# Reading a Modelled Interface: A Minibinder Against an ASCH Domain-Containing Protein

The target is an ASCH domain-containing protein from a Chitinophagaceae bacterium.

Target sequence: MDGINIFMPGQRWQYDTRDGEEQSTLTVLTIDELEDDAIIHIRVDGLIIPGTRSLEHLPFSADALMASVTEFDKHLDQIPAFTEGYTAWKQAFDSGKGGYWKQPVKTVIAFIAARLQTQQSQSGV

Starting binder, the first template: LRRRPGESEEEFRERRRLMRELERYKRERRERFKNDPEDALRQFKEDMPGLTEEDILRQFLPPRR

A model of the two together, with the target as the first chain:
Amino acid sequence: MDGINIFMPGQRWQYDTRDGEEQSTLTVLTIDELEDDAIIHIRVDGLIIPGTRSLEHLPFSADALMASVTEFDKHLDQIPAFTEGYTAWKQAFDSGKGGYWKQPVKTVIAFIAARLQTQQSQSGV
Amino acid sequence: LRRRPGESEEEFRERRRLMRELERYKRERRERFKNDPEDALRQFKEDMPGLTEEDILRQFLPPRR
Repeated sequence: MDGINIFMPGQRWQYDTRDGEEQSTLTVLTIDELEDDAIIHIRVDGLIIPGTRSLEHLPFSADALMASVTEFDKHLDQIPAFTEGYTAWKQAFDSGKGGYWKQPVKTVIAFIAARLQTQQSQSGV
Repeated sequence: LRRRPGESEEEFRERRRLMRELERYKRERRERFKNDPEDALRQFKEDMPGLTEEDILRQFLPPRR
């Protein structure tokens, strides 16, 4: 519980965004507590990336997410659906084939966006 | 910190508490993050050396790629 006194499922936060995505927000979905860390699962909305405006499930360390958020927005009445992505991640994680990001949200989104642009160009779509 | 339109007193108190804790965290924190997407991939791969970049992306992208 220490180190996650701030985050709670259903919270929507503003965060340090990429240029042009200043209206983007993140929503806390669920939290997995580890012995020495906490994994905060989020979705990000309001993105400008090829083929989508949101990323439905991203796991972050508490430190990386704390370093990313700038202002609390609100508690949502309903948490967006995330079970499919989370379940797939959980199976990989429990099998030693998954992980979580220990870098700021903006940095991870930049990585994903750049790779999506490359894939889209190579696929001819 | 000012109460927002439509925000209840309870909601405002909670937001103020969260913002105070966030402020404290940022004031006390000394770790520096690189703002380099390739360093994020490197870190993820170090934690999970058996995964390819494509395996990593598949976990976090919409199903259509």

Every structure here, and every gain, loss or neutral effect, is a computational estimate and not a laboratory measurement.

## Helix 1 and the loop that follows it

What happens when Y25, in the binder's first helix, becomes leucine and P37, in its second, becomes tyrosine: Y25L with P37Y? Predicted affinity is lower, so the template stays as it is. Y25 hydrogen-bonds to the target's D63, both side chain and backbone, and rests against M66. L25 keeps only M66, probably because a hydrocarbon side chain cannot hydrogen-bond. P37 touches the target's A110 and F111, while Y37 holds no steady contact. The pose also shifts, and the binder's E38 loses its salt bridge with R115. The two mutations cannot be separated.

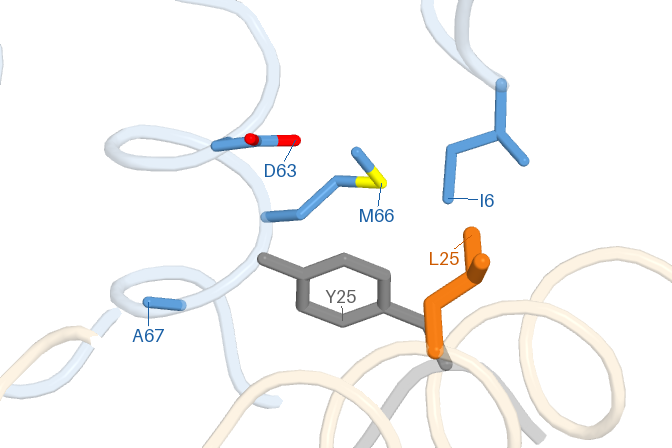
Close-up of Y25L near the target's I6, D63, M66 and A67, with the old side chain gray, the new one orange and target residues blue. Only one of the repeated predictions is pictured each time, with dashes for its possible hydrogen bonds; the text follows the consensus of the predictions, so the two can differ.

Can larger aromatic rings serve in two of the binder's loops, with F33W after helix 1 and L61F near the C-terminus? The pair is predicted to be deleterious, and the template is unchanged. Yet W33 keeps all of F33's neighbours on the target (A64, A67, Q103 and P104) and adds D63. F61 keeps I112 and L116 and adds L55. Elsewhere, the binder's A40 loses W101 and Q43 swaps K102 for a hydrogen bond to Q103. These contacts do not account for the result, and they warn against equating more contact with better binding.

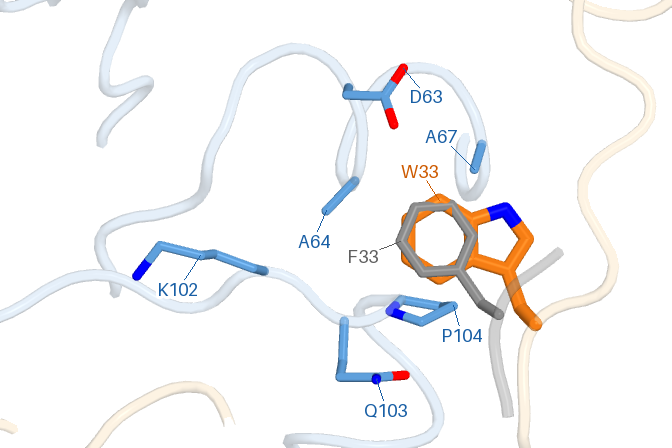
Close-up of F33W with the target's D63, A64, A67, K102, Q103 and P104.

What if position 25 takes a tryptophan instead, alongside a proline in the nearby loop: Y25W with K34P? The modelled interaction gets stronger, and both mutations enter the template. W25 gives up the tyrosine's hydrogen bonds to D63 but lies across D63, M66 and A67 on the target. A plausible reason is that the broad aromatic surface repays the lost polar contacts. K34 only grazes Q103 and T107, whereas P34 makes a hydrogen bond to T107 through its backbone. Either change, or both, could be responsible.

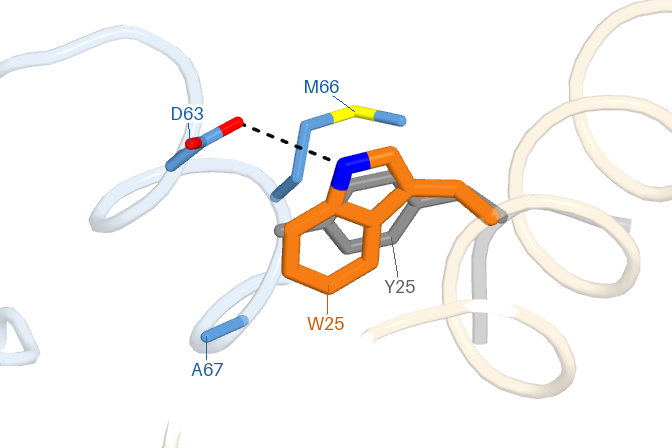
Close-up of Y25W with the target's D63, M66 and A67.

## From helix 1 across to helix 3

How much does the shape of a greasy side chain matter in helix 1, and a charge in helix 3? The mutant carries L22I and E53S. Its predicted affinity is much lower, and the template keeps L22 and E53. L22 sits against the target's M66, V69 and T70; I22 keeps V69 but turns to I6 and W13. E53 touches F111 and R115 and forms a salt bridge with R115, all of which S53 loses. Serine is short and uncharged, which likely explains that local loss, but the share owed to each mutation is unknown.

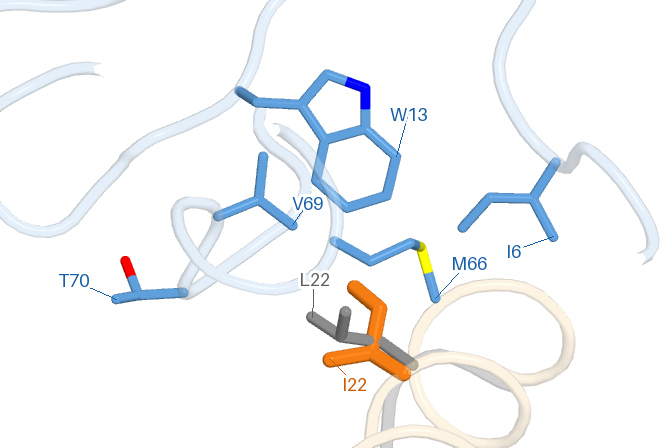
Close-up of L22I with the target's I6, W13, M66, V69 and T70.

In the middle of helix 2, what do F44L and K45E do together? The pair is predicted to be strongly beneficial, and L44 and E45 join the template. F44 lies against the target's G99, Y100 and W101. In a shifted pose, L44 keeps W101 and reaches Q103, T107, V108 and F111. Leucine is smaller than phenylalanine but still greasy, which may let it settle among these residues. The binder's D47 also gains a backbone hydrogen bond with Y100 and contact with W101. Position 45 has no steady target contact before or after, though its share of the gain remains untested.

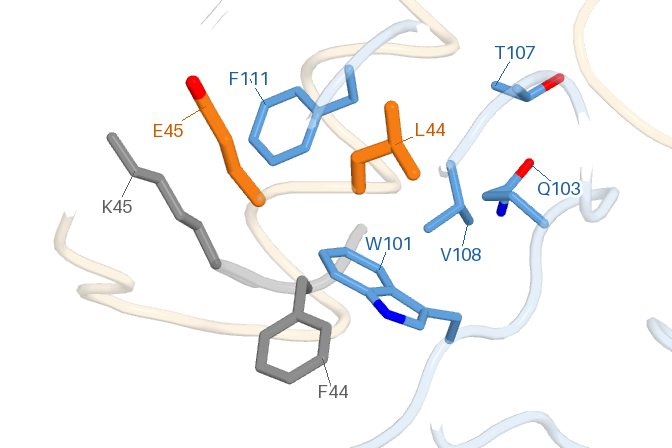
Close-up of F44L and K45E, the old binder laid onto the new pose, with the target's W101, Q103, T107, V108 and F111.

What does a hydroxyl group do at position 60, in helix 3, when F60Y comes with R17K in helix 1? The modelled interaction gets much weaker, and neither mutation is kept. F60 touches the target's L58, P59, W101 and I112, and its backbone hydrogen-bonds with E56. Y60 retains all of this, adds H57, and hydrogen-bonds to W101. R17 is only marginally near N5, and K17 has no steady contact. One loss lies elsewhere: D47's backbone hydrogen bond with Y100. The contacts leave so large a drop mostly unexplained.

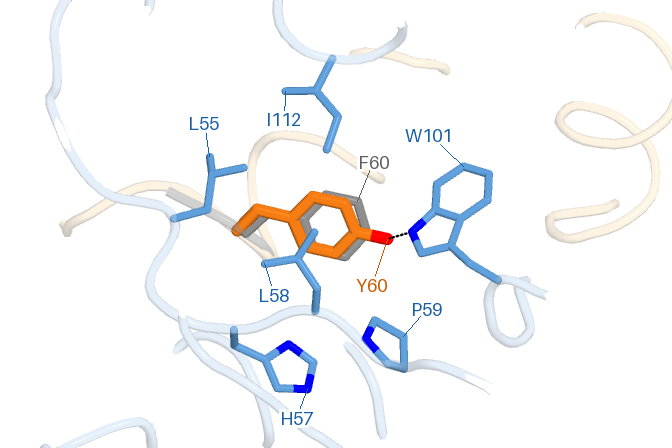
Close-up of F60Y with the target's L55, H57, L58, P59, W101 and I112.

## Helix 2 and the loop beyond it

Would a long, charged side chain work at position 44, with a trimmed one at 51? The mutant is L44R with L51A. It is predicted to be strongly deleterious, so both leucines stay. R44 still touches the target's W101 and F111 but loses Q103, T107 and V108. L51, in the loop before helix 3, rests on W101 and makes a backbone hydrogen bond to R115; A51 merely comes near K97. Arginine's positive charge is probably a poor match for the greasy part of this site. D47 gains a salt bridge with K102, which does not rescue the pair.

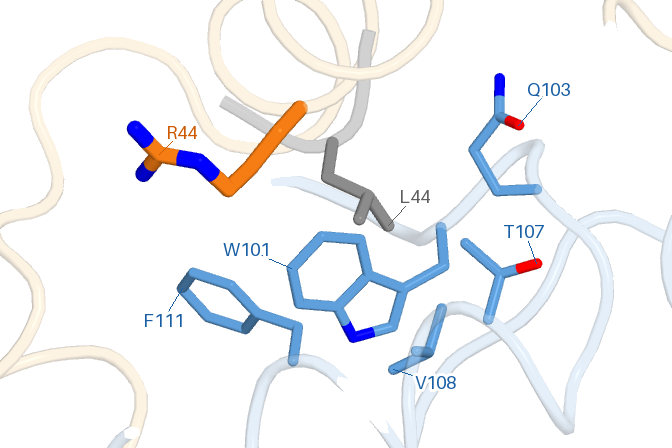
Close-up of L44R with the target's W101, Q103, T107, V108 and F111.

How much side chain does this region need? L44A and M48A shorten two neighbours on the binder at once. Predicted affinity falls sharply, and the template is retained. A44 keeps W101 and F111 on the target but loses Q103, T107 and V108. M48 spans P59, G98, G99, Y100 and W101, while A48 retains only W101. The likely reason is size: alanine's methyl group covers little surface. Backbone hydrogen bonds from D47 to Y100 and from L51 to R115 disappear too, and a new salt bridge between E45 and R115 does not compensate.

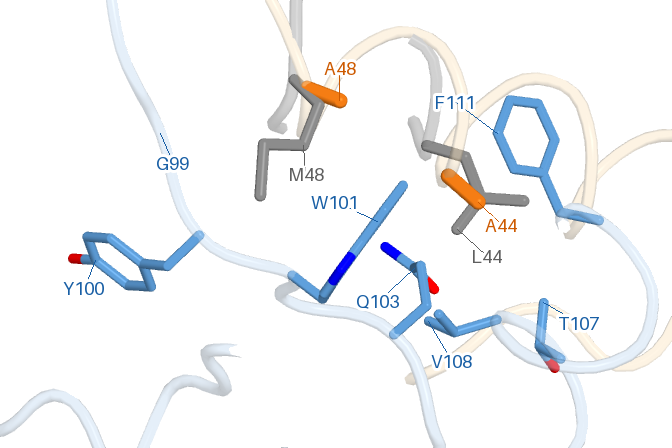
Close-up of L44A and M48A with the target's G99, Y100, W101, Q103, T107, V108 and F111.

## Helix 1, helix 3 and the loops between

Now that position 25 holds tryptophan, what does W25L do when M48N accompanies it? The modelled interaction is much weaker, and the template does not change. L25 keeps the target's M66 but trades D63 and A67 for D2 and I6. N48 hovers near G98 and G99 and loses the rest of methionine's contacts, perhaps because asparagine is shorter and more polar. The pose shifts, and L44 loses Q103, V108 and F111. Which mutation moves the binder is not resolved here.

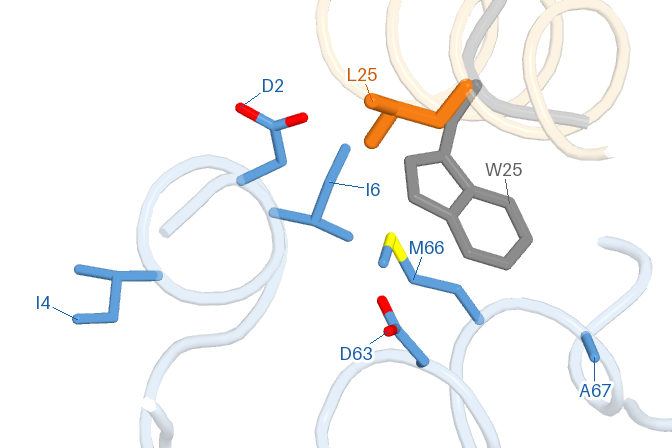
Close-up of W25L with the target's D2, I4, I6, D63, M66 and A67.

Might a still larger ring suit position 60? Here F60W is combined with R17K. This mutant, too, is predicted to be strongly deleterious, and F60 and R17 remain. W60 keeps the backbone hydrogen bond with the target's E56 and every contact of F60, and adds H57. The binder's R4 even gains a salt bridge with D73. Against that, L18 loses I6 and M48 loses P59. Extra bulk at position 60 may be poorly tolerated, but the contacts alone do not show why.

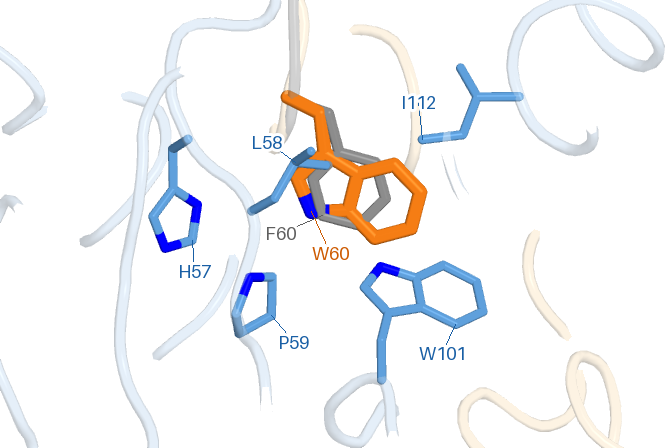
Close-up of F60W with the target's H57, L58, P59, W101 and I112.

What about loop positions that hardly meet the target? R29F and P34L test two of them. Predicted affinity is much lower, and the model no longer settles on a trustworthy placement of the binder. R29 has no steady target contact in the template, and P34 comes only marginally close to Q103. With no reliable pose for the mutant, there are no new contacts to interpret, so the cause stays open. The template keeps R29 and P34.

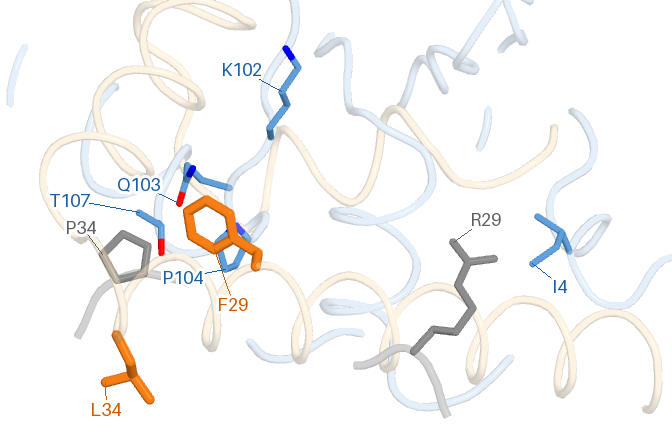
Close-up of R29F and P34L, the variant laid onto the earlier design's pose, with the target's I4, K102, Q103, P104 and T107.

E31, in the loop after helix 1, sits near the target's D63, and both are negative. Does removing that charge help when E31F is paired with M48N? The outcome is a large predicted loss, and the template stands. F31 removes the unfavourable pairing but finds no steady contact. N48 again keeps only marginal proximity to G98 and G99. The pose shifts, and L44 loses Q103, V108 and F111, just as it does when M48N accompanies W25L. That shared pattern points towards M48N without proving its role.

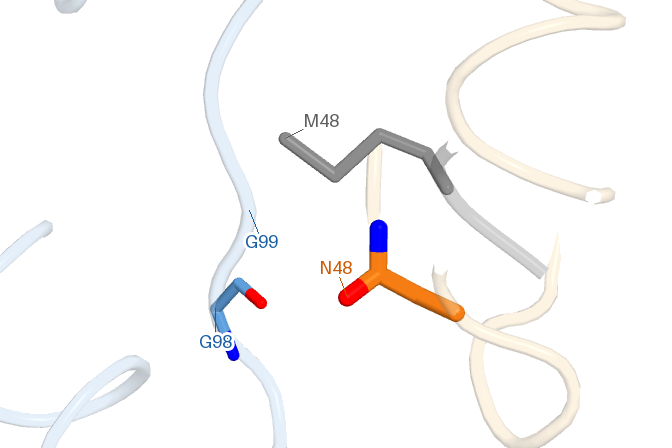
Close-up of M48N, the old binder laid onto the new pose, with the target's G98 and G99.

## Helix 2 beside the loop after helix 1

Position 44 began as phenylalanine. What does L44F do in the present template, joined by Q43E? Predicted affinity drops greatly, and L44 and Q43 are kept. F44 holds on to the target's W101 alone, losing Q103, T107, V108 and F111. Q43 hydrogen-bonds to Q103, while E43 only skirts it. Phenylalanine's rigid ring may not fit where leucine does. The result agrees with the earlier gain from the pair containing F44L, although Q43E clouds the comparison.

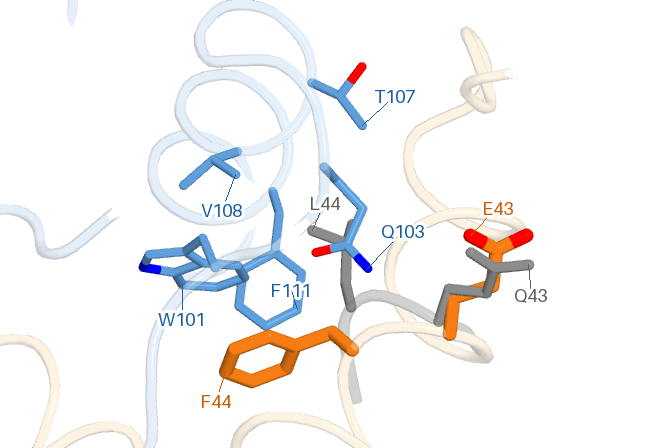
Close-up of L44F and Q43E with the target's W101, Q103, T107, V108 and F111.

Can polar groups replace greasy ones in both loops, through F33N and L51E? The modelled interaction gets much weaker, so the template is untouched. F33 lies against the target's A67, Q103 and P104; N33 has no steady contact, plausibly because it is small and polar. E51 exchanges L51's contact with W101 and backbone hydrogen bond to R115 for a salt bridge with K97. D47 gains another with K102. Meanwhile M48 loses its contacts with P59, G98 and G99, though its backbone now hydrogen-bonds with G99. New charge pairs do not offset the whole change.

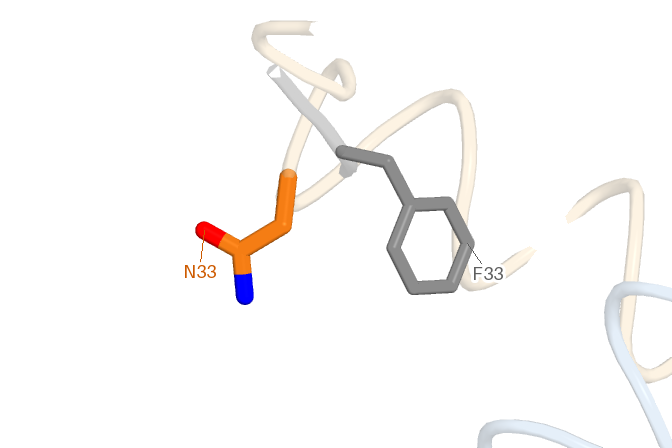
Close-up of F33N, the old binder laid onto the new pose, with no target residue close enough to be drawn.

What if position 33 keeps its ring and gains only a hydroxyl, with glutamine at 61: F33Y and L61Q? The pair is predicted to be deleterious, and the template holds. Y33 touches the same target residues as F33. Q61 keeps L116 but loses L55, perhaps because a polar side chain suits that greasy neighbour less well. R4's salt bridge with E71 also vanishes, as do M48's contact with P59 and L51's with W101. The local loss at 61 is visible, but it does not isolate the cause.

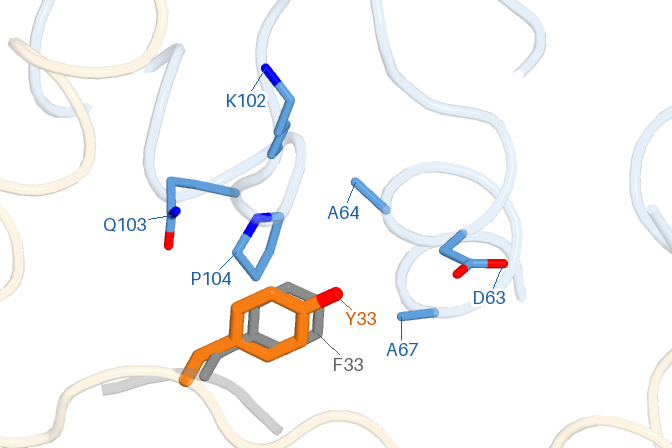
Close-up of F33Y with the target's D63, A64, A67, K102, Q103 and P104.

## Helix 1 and the binder's C-terminal end

Can flexible side chains stand in at two greasy positions, with L18M in helix 1 and F60Q in helix 3? Predicted affinity is much lower, and both original residues stay. M18 touches the target's I6, W13 and F72 exactly as L18 does. Q60 is very different: it loses L58, P59, W101, I112 and the backbone hydrogen bond with E56, reaching only L55. Glutamine is polar and lacks an aromatic ring, a likely reason for the local loss. The contacts make F60Q the stronger suspect, without clearing L18M.

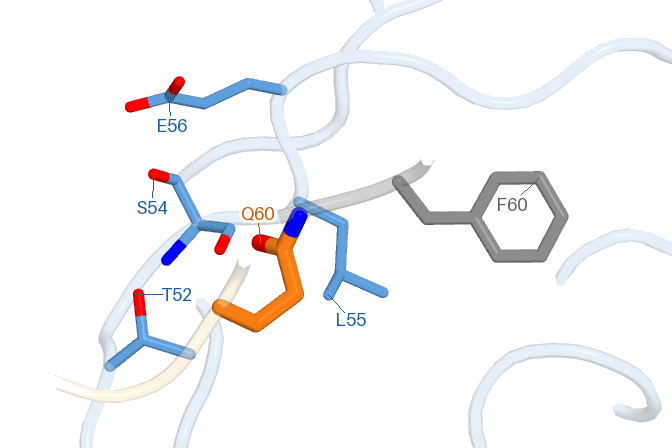
Close-up of F60Q, the old binder laid onto the new pose, with the target's T52, S54, L55 and E56.

What does a small, branched side chain do at 33, when P62 near the C-terminus also becomes tyrosine? The mutant is F33V with P62Y. It is predicted to bind less strongly, and the template remains. V33 is greasy like F33 but smaller, which may be why it loses A67, Q103 and P104 on the target. P62 rests on S54, whereas Y62 moves to E84. D47 gains a hydrogen bond to Q103, but the overall prediction still falls.

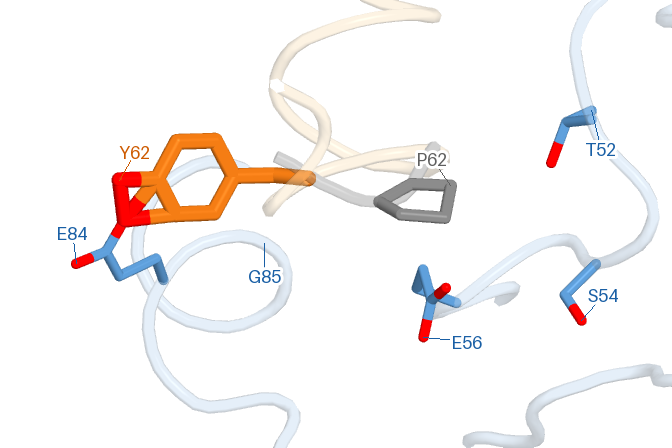
Close-up of P62Y with the target's T52, S54, E56, E84 and G85.

Is tryptophan's full size needed at 25, or will a smaller ring do? W25F comes with E31P. The pair is predicted to be neutral, and without a gain it is not carried forward. F25 touches D63, M66 and A67 on the target, just as W25 does, perhaps because it is still aromatic and greasy. P31 removes the negative charge near D63 and rests on D63 and A67. The balance could reflect two small effects or two opposing ones.

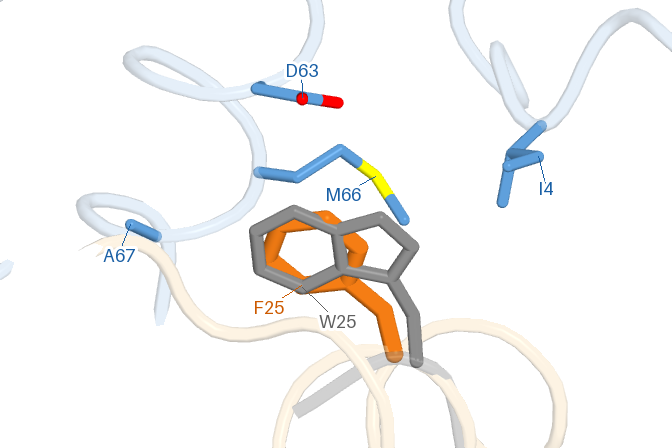
Close-up of W25F with the target's I4, D63, M66 and A67.

And if F33Y is joined by a larger greasy residue at 51, L51F? Predicted affinity is lower, and the template keeps F33 and L51. Y33 preserves F33's target contacts. F51 keeps W101 and the backbone hydrogen bond to R115, and adds F111. L61 loses L55, but the binder's E53 and I56 gain contacts with R115 and I112. The contacts offer no clear explanation. Both mutants with F33Y are predicted to be worse, so the added hydroxyl is a suspect, not a proven cause.

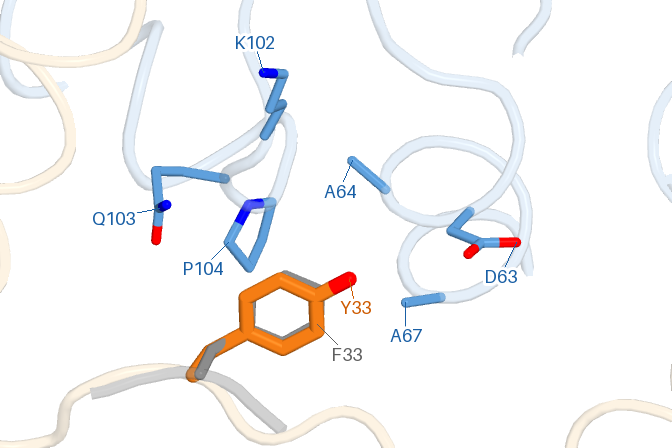
Close-up of F33Y with the target's D63, A64, A67, K102, Q103 and P104.

## The assembled interface

The best design is the template carrying Y25W, K34P, F44L and K45E. Its predicted affinity is much higher than that of the starting binder, and its modelled pose is confident.

Best design: LRRRPGESEEEFRERRRLMRELERWKRERRERFPNDPEDALRQLEEDMPGLTEEDILRQFLPPRR

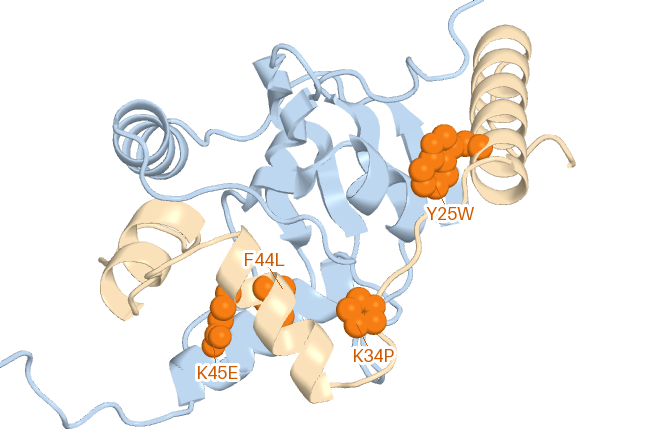
The whole complex, target pale blue and binder pale orange, with the side chains that differ from the start as orange spheres.

## What this target wants from a binder

The predictions favor a broad aromatic residue at binder position 25, against the target's D63, M66 and A67. Tryptophan serves well, phenylalanine looks equivalent when paired with E31P, and both pairs containing leucine fall.

At 44, they favor leucine among W101, Q103, T107, V108 and F111. Phenylalanine, arginine and alanine all reach less of this site and belong to much weaker mutants. Nearby, methionine at 48 covers P59 and the G98 to W101 stretch; alanine and asparagine lose most of that. Leucine at 51 is the best choice tried, although its replacements never appear alone.

Phenylalanine is favored at 60, beside L58, P59, W101 and I112. Tyrosine, tryptophan and glutamine all accompany large losses, though each has a partner mutation. Phenylalanine is also the safest choice at 33: tryptophan, tyrosine, valine and asparagine all occur in weaker pairs. At 61, leucine is preferred over phenylalanine and glutamine, with the same caution.

For charge, glutamate at 53 is worth keeping opposite R115, since the pair that removes it falls sharply. Leucine at 22 is a sensible default over isoleucine, but that evidence comes from the same pair. Positions 34 and 45 have little direct contact, so their value remains uncertain.

What should be avoided is a charged, polar or undersized side chain where the binder meets the greasy surface around W101 and F111. Nor should new contacts be trusted by themselves: several mutants gain neighbours, hydrogen bonds or salt bridges and are still predicted to bind less well.